# Changing a nanobody against a bacterial flavin reductase domain protein

The starting design was a nanobody that sat with all three CDRs against strands and loops of its target, a bacterial FMN-binding protein with a flavin reductase domain.

Target: MLKVIKPEAILDNPFKLIGKDQMLITACTKKISDDGNIITGRPNTMTANWGGLGVLWNKNVATVYIRPSRYTKEIIDETDTFSLSFLPERYKTALDYCGCHSGRNEDKFRATKLDVEYMNGTPWIKQARLVLFCQKLYSQELDSFKFVEEKVCNQFYRKNDFHTIYIGEITKVLAESRDLK

Starting nanobody: EVQLLESGGGEVQPGGSLRLSCAASGFTISYVYMSWYRQAPGKQREWVSIIINDGRIGYAESVKGRFTISRDNAKNTLYLQMSSLRAEDTAVYYCARAVDVFGQTITRNDFAYWGQGTLVTVKP

Computed backbone of the complex, before any changes:
Amino acid sequence: MLKVIKPEAILDNPFKLIGKDQMLITACTKKISDDGNIITGRPNTMTANWGGLGVLWNKNVATVYIRPSRYTKEIIDETDTFSLSFLPERYKTALDYCGCHSGRNEDKFRATKLDVEYMNGTPWIKQARLVLFCQKLYSQELDSFKFVEEKVCNQFYRKNDFHTIYIGEITKVLAESRDLK
Amino acid sequence: EVQLLESGGGEVQPGGSLRLSCAASGFTISYVYMSWYRQAPGKQREWVSIIINDGRIGYAESVKGRFTISRDNAKNTLYLQMSSLRAEDTAVYYCARAVDVFGQTITRNDFAYWGQGTLVTVKP
């Protein structure tokens, strides 16, 4: 059972949560119909293990990084929100799949048996134990001229496929109930 | 507590203009979907316009090109600029806010917070 909590109540260590357990970045496009409905496009998800949680502009924010080759980038650039879903360890095979396959030519949710749910038109993964809903605030492609440590650029961007940084405000958090005593 | 307070209605001649305001409190308007609806006497409420979180906007076909929705996030206020008004625009105008929606589509039924409305009368 997931409950709404404040971002400040997240107890997970972000280095393990993001870097080891990994997350699913999930988004879909949004369209306003002729009668005022908000209709979502086909959702897509990708596995990510680079990111951050912090405070910027007096807001609780999440930071994610997406390469230009990922189908998810095309979707996240054409919408206002995205979610970060953190799944229990038993779903590691699904996370590996979403990290190695493109949703451009397949339905990853069908392939992994992950279920999509929606919150105000933002898709998220039903199997998650923790979900962060993010409203985009800022995006910027990494600038090759700004690498102070040049070998980082050489190691990770030999193909000039620089990540785009997305900073999103965390506007809602869903988490499993904790045993309070 | 969520509150929505419309103002700016009144009488106007055909072809005239009015600006409606909706002062919101208890929430931040840039975090939710906001809409204008209207209800003419004896008719069902109809959708007029919507603005969503990233500023994208939709209009009903009957008002497209004549009405402009906007918001001032610093004042937490939604606006509807109406121009080229016609007799069929006579209605009580409501601003509305969506509730949390768990389905894929957000519809009229998902707008559950409403102001009291402001009357716009376009003389025949």

Nothing was tested at the bench: all structures and effects on binding were computed. Numbering is sequential along each chain and follows no antibody scheme.

In CDR1, Tyr31 hydrogen-bonded to target Lys59 and Glu169, and Tyr33 to target Lys30 and the Asn120 backbone. Ile50 and Ile52 of CDR2 covered target Ile38, while framework Trp47 lay on target residues 34 to 36. CDR3 made backbone-to-backbone hydrogen bonds from Val101 to target Asn120 and from Ile106 to target Ile38. Each mutant was built on the baseline, the best design up to that point, and compared with it.

## Glutamine in place of Asp100, isoleucine in place of Thr105

This pair was predicted to weaken binding. Neutral glutamine gave up aspartate's salt bridge to target Lys172 and hydrogen bond to Asn120, while position 105 stayed peripheral. The lost charge was a plausible cause, though it was not isolated.

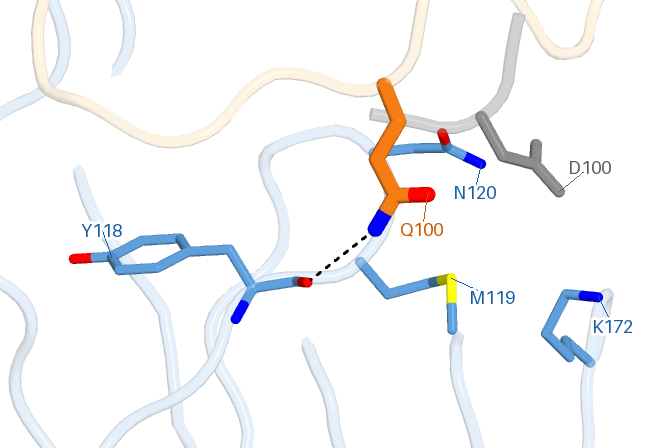
Glutamine (orange) in place of Asp100 (gray), with target Met119, Asn120 and Lys172 (blue). Each close-up shows one of several predicted models, with close polar atoms joined by dashes; the text follows the consensus of the predictions, so the two can differ.

## Phenylalanine in place of Ile52

Computed binding went down with phenylalanine. The ring kept isoleucine's contact with target Ile38 and also reached Ile32, so the contacts did not explain the loss.

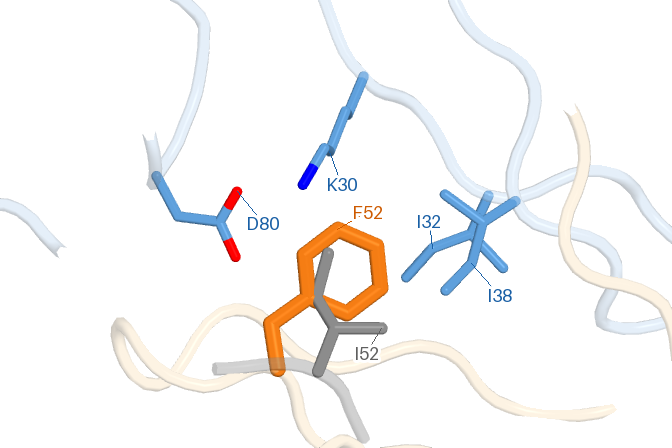
Phenylalanine in place of Ile52, with target Ile32 and Ile38.

## Tyrosines in place of Ile52 and Asp54

Predicted affinity fell sharply with the two tyrosines. Position 52 came off target Ile38, and position 54 left target Asp80 for Leu137. Any relief from separating two acids was apparently outweighed, perhaps because the bulky rings fitted poorly.

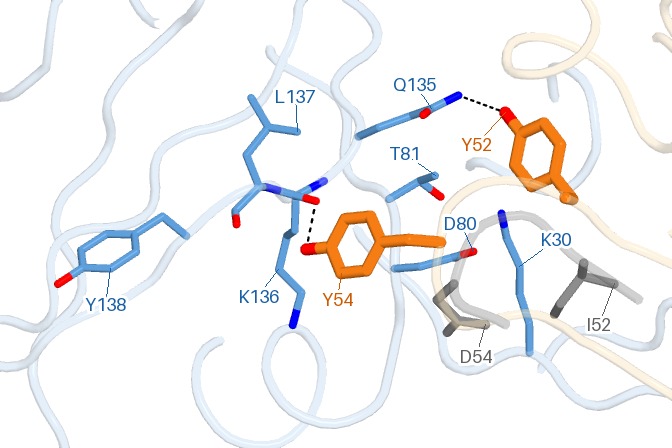
Tyrosines in place of Ile52 and Asp54, with target Asp80, Gln135 and Leu137.

## Threonines in place of Ser30 and Tyr33

These threonines were predicted to impair binding severely. Ser30 had only grazed the target, but shortening Tyr33 removed its hydrogen bonds to target Lys30 and Asn120 and most of its contact with Ile38, probably the costlier loss.

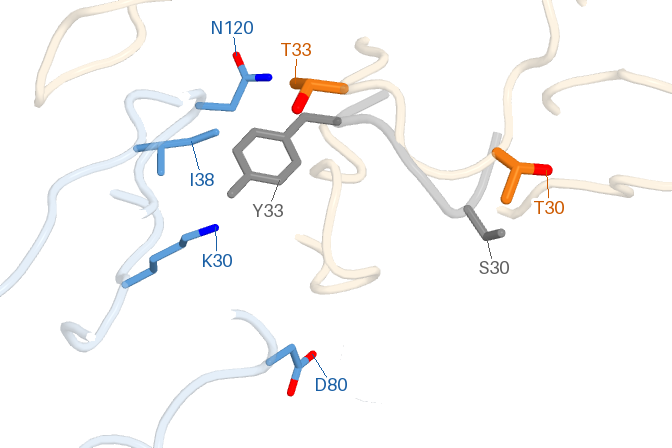
Threonines in place of Ser30 and Tyr33, with target Lys30, Ile38 and Asn120.

## Asparagine in place of Ile106, glutamine in place of Arg108

Predicted affinity fell for this mutant. Arg108 had been marginal, whereas Ile106 had both packed against and hydrogen-bonded to target Ile38, and polar asparagine did neither. Val101 also lost its bonds to target Asn120, suggesting a wider loosening of CDR3.

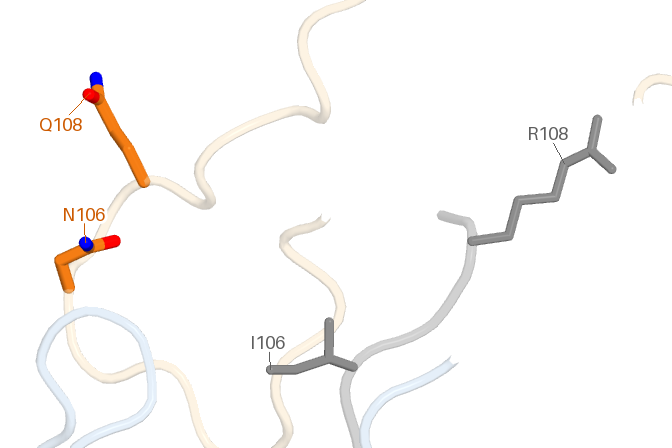
Asparagine in place of Ile106 and glutamine in place of Arg108, with the old binder overlaid on the new pose.

## Threonine in place of Gln104

Threonine left computed binding about level and was not kept. It still rested on target Tyr118, and its backbone hydrogen bonding to target Thr40 may have compensated for the bond lost with glutamine's side chain.

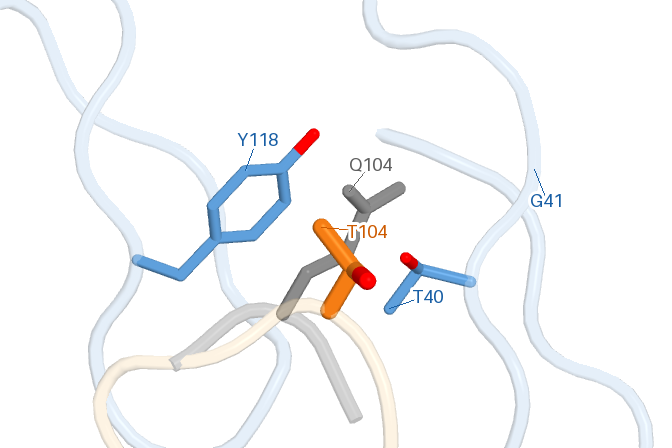
Threonine in place of Gln104, with target Thr40 and Tyr118.

## Threonine in place of Asn53, glutamate in place of Asp100

Together these changes were predicted to strengthen binding, and both entered the baseline. Asn53 had hydrogen-bonded to target Gln135. Threonine, offering a methyl and a hydroxyl, packed against that residue and bonded to target Asp80, which binder Tyr33 now bonded to as well. Glutamate preserved the salt bridge to target Lys172 but dropped the hydrogen bond to Asn120.

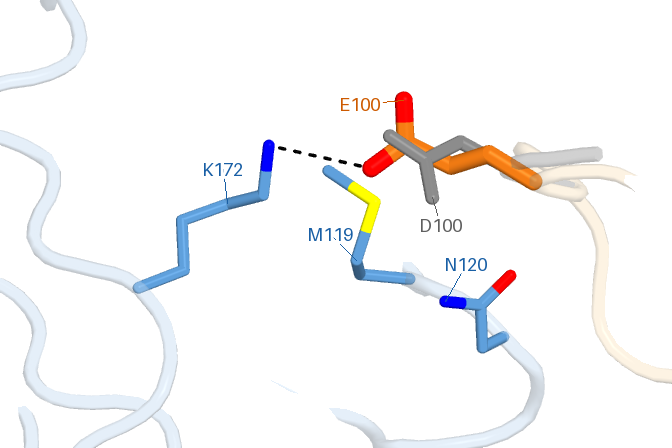
Glutamate in place of Asp100, with target Met119, Asn120 and Lys172.

## Phenylalanine in place of Ile50, methionine in place of Val101

Computed binding went down steeply. Phenylalanine spread beyond target Ile32 onto Gly36, Asn37 and Ile38, and methionine kept valine's backbone bonds to target Asn120. Binder Gln104 and Ile106 each lost some packing, so the added bulk may have displaced CDR3.

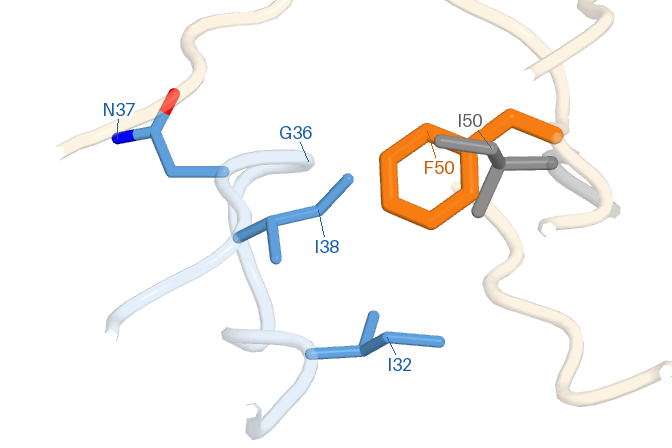
Phenylalanine in place of Ile50, with target Ile32, Gly36, Asn37 and Ile38.

## Phenylalanine in place of Tyr33

Removing this hydroxyl was predicted to weaken binding. The ring still lay on target Ile38, but the hydrogen bonds to Lys30 and Asp80 vanished. New packing on target Lys30 and Asn120 seemingly could not replace them.

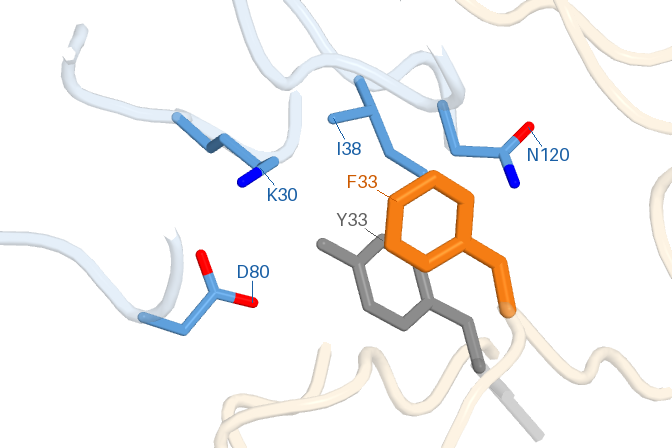
Phenylalanine in place of Tyr33, with target Lys30, Ile38 and Asp80.

## Phenylalanine in place of Tyr33, leucine in place of Ile106

Predicted affinity fell a long way. Both original residues had leaned on target Ile38, but this mutant could not be placed reliably on the target, leaving no new contacts to interpret.

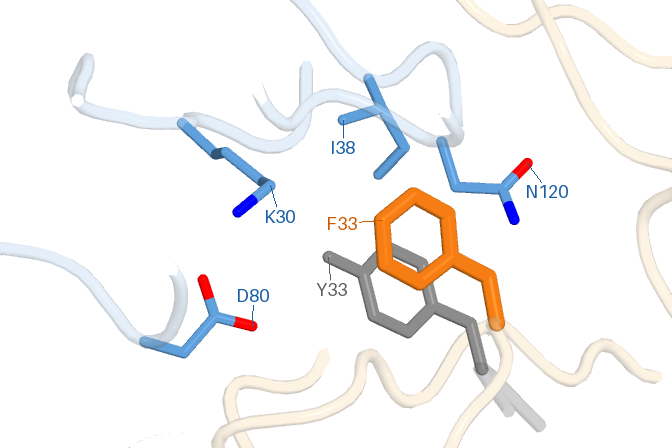
Phenylalanine in place of Tyr33, with target Lys30, Ile38, Asp80 and Asn120.

## Aspartate in place of Glu100

Restoring aspartate made little difference to computed binding, so glutamate stayed. The shorter acid traded packing on target Met119 for a hydrogen bond to Asn120 and still paired with Lys172. Since either acid served, the earlier gain probably came from binder Thr53.

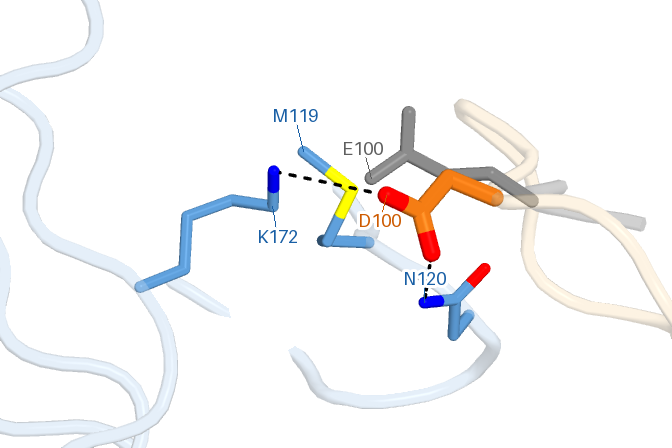
Aspartate in place of Glu100, with target Met119, Asn120 and Lys172.

## Proline in place of Gln104

Predicted affinity rose with proline, which joined the baseline. It kept the packing on target Tyr118 and replaced glutamine's side-chain contacts with target Thr40 by a backbone hydrogen bond. Threonine had done much the same without benefit, so proline's ring may have helped by restraining the loop.

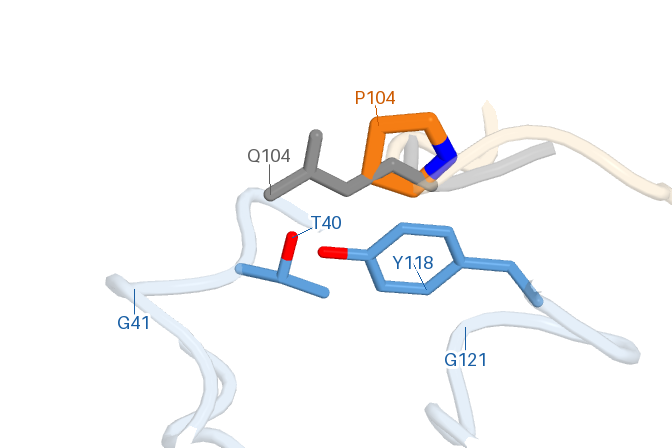
Proline in place of Gln104, with target Thr40 and Tyr118.

## Methionine in place of Pro104

Methionine was predicted to weaken binding greatly. The contacts with target Thr40 and Tyr118 persisted and offered no explanation. Lost rigidity could have been only part of the reason, since glutamine is flexible too.

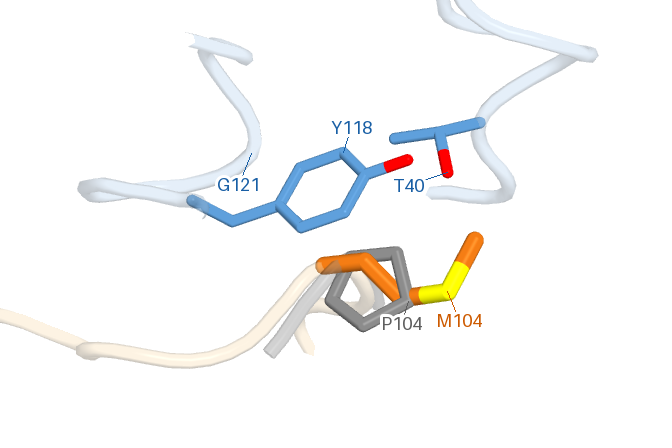
Methionine in place of Pro104, with target Thr40 and Tyr118.

## Glutamine in place of Arg56

With glutamine, computed binding went down. Arginine had hydrogen-bonded to the backbone of target Lys30, which the shorter side chain scarcely reached. Binder Tyr33 also lost its hold on target Asp80, hinting that arginine supported the neighbouring polar contacts.

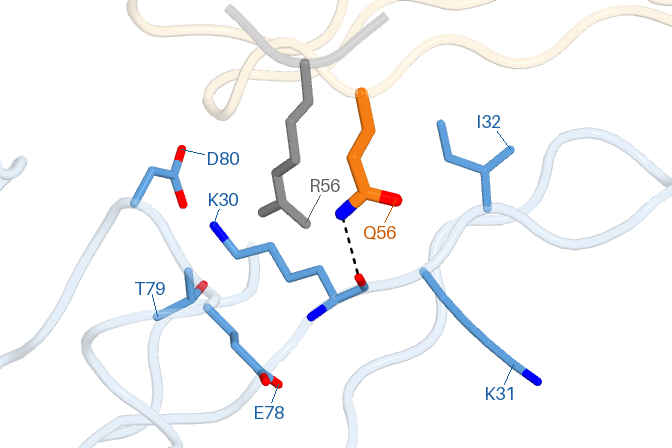
Glutamine in place of Arg56, with target Lys30, Ile32 and Asp80.

## Serine in place of Gly103, lysine in place of Asn109

This combination was predicted to impair binding. Before and after, position 103 only brushed target Tyr118 and Gly121, and position 109 had no lasting partner. The contacts gave no reason, though the loop may have needed glycine's backbone freedom.

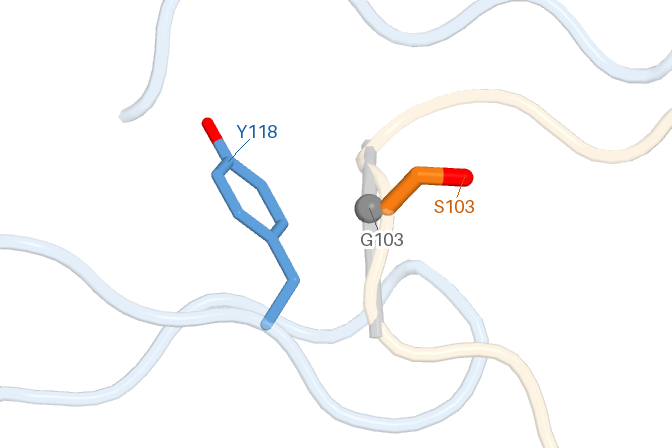
Serine in place of Gly103, with target Tyr118.

## Tyrosine in place of Val32, phenylalanine in place of Tyr33

Predicted affinity fell heavily. Position 33 again lost its hydrogen bonds to target Lys30 and Asp80. Position 32 stayed out of contact, so any further cost from the larger side chain was presumably indirect, through the shape of CDR1.

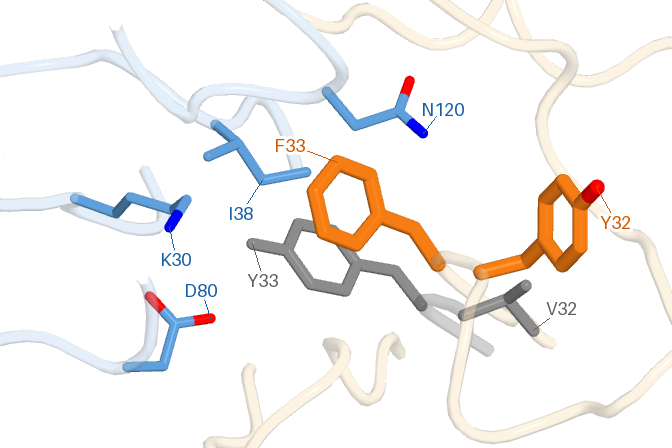
Tyrosine in place of Val32 and phenylalanine in place of Tyr33, with target Lys30, Ile38 and Asp80.

## Glutamine in place of Arg56, valine in place of Thr105

Computed binding went far down. Glutamine again missed the target Lys30 backbone, and the bonds from Tyr33 to target Asp80 and from Tyr31 to target Lys59 disappeared. Valine, like threonine, merely skimmed target Ile38 and Ile39, leaving its role unclear.

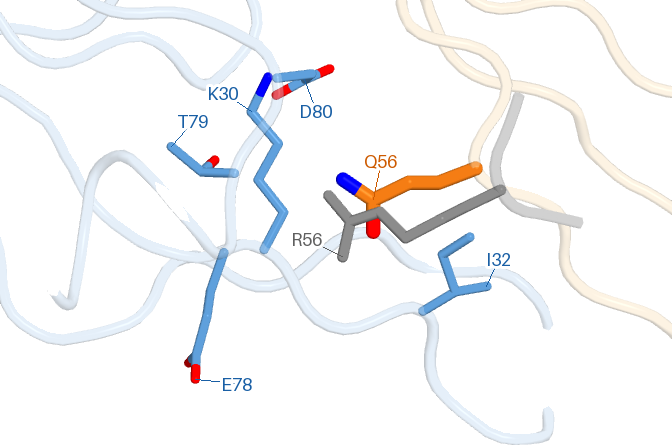
Glutamine in place of Arg56, with target Lys30, Ile32 and Asp80.

## Phenylalanine in place of Tyr31, asparagine in place of Arg56

These changes were predicted to weaken binding substantially. Phenylalanine lay against target Gln135, Glu169 and Thr171 but had no hydroxyl for Lys59 and Glu169, while asparagine fell short of the target Lys30 backbone. Either loss could have contributed.

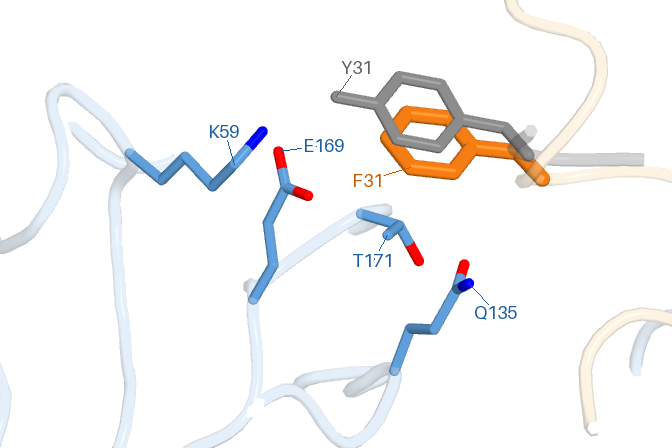
Phenylalanine in place of Tyr31, with target Lys59, Gln135, Glu169 and Thr171.

## The final design and what the target favored

The best design carried threonine in place of Asn53, glutamate in place of Asp100 and proline in place of Gln104. Its predicted binding was far stronger than at the start, and its interface was modelled with confidence.

Final nanobody: EVQLLESGGGEVQPGGSLRLSCAASGFTISYVYMSWYRQAPGKQREWVSIIITDGRIGYAESVKGRFTISRDNAKNTLYLQMSSLRAEDTAVYYCARAVEVFGPTITRNDFAYWGQGTLVTVKP

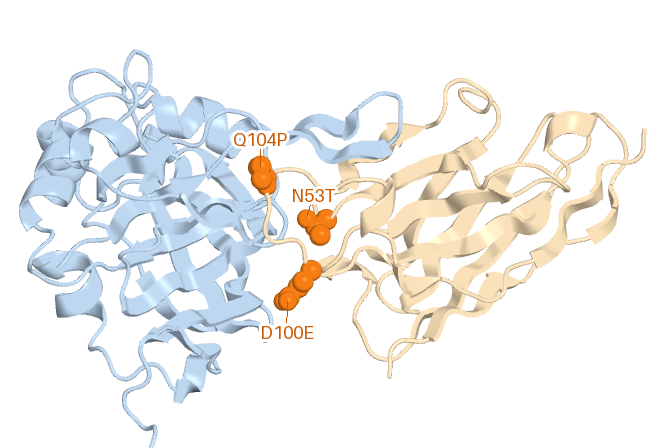
The final complex, with the target pale blue, the binder pale orange and the changed side chains as orange spheres.

The predictions favored hydroxyl groups facing the target's charged residues: Tyr33 for target Lys30 and Asp80, Thr53 for that same aspartate and, less certainly, Tyr31 for target Lys59 and Glu169. They also favored a long arginine at binder position 56, reaching the target Lys30 backbone, and either acid at 100, opposite target Lys172.

Around target Ile32 and Ile38, isoleucines at binder positions 50, 52 and 106 fared best, although only 52 was changed alone. CDR3 did best with proline at 104 and its backbone bonds to target Ile38, Thr40 and Asn120 intact. The predictions argued against aromatic bulk at binder positions 50 and 52, methionine at 104, shortening Arg56 and removing the tyrosine hydroxyls, even where new packing appeared in exchange.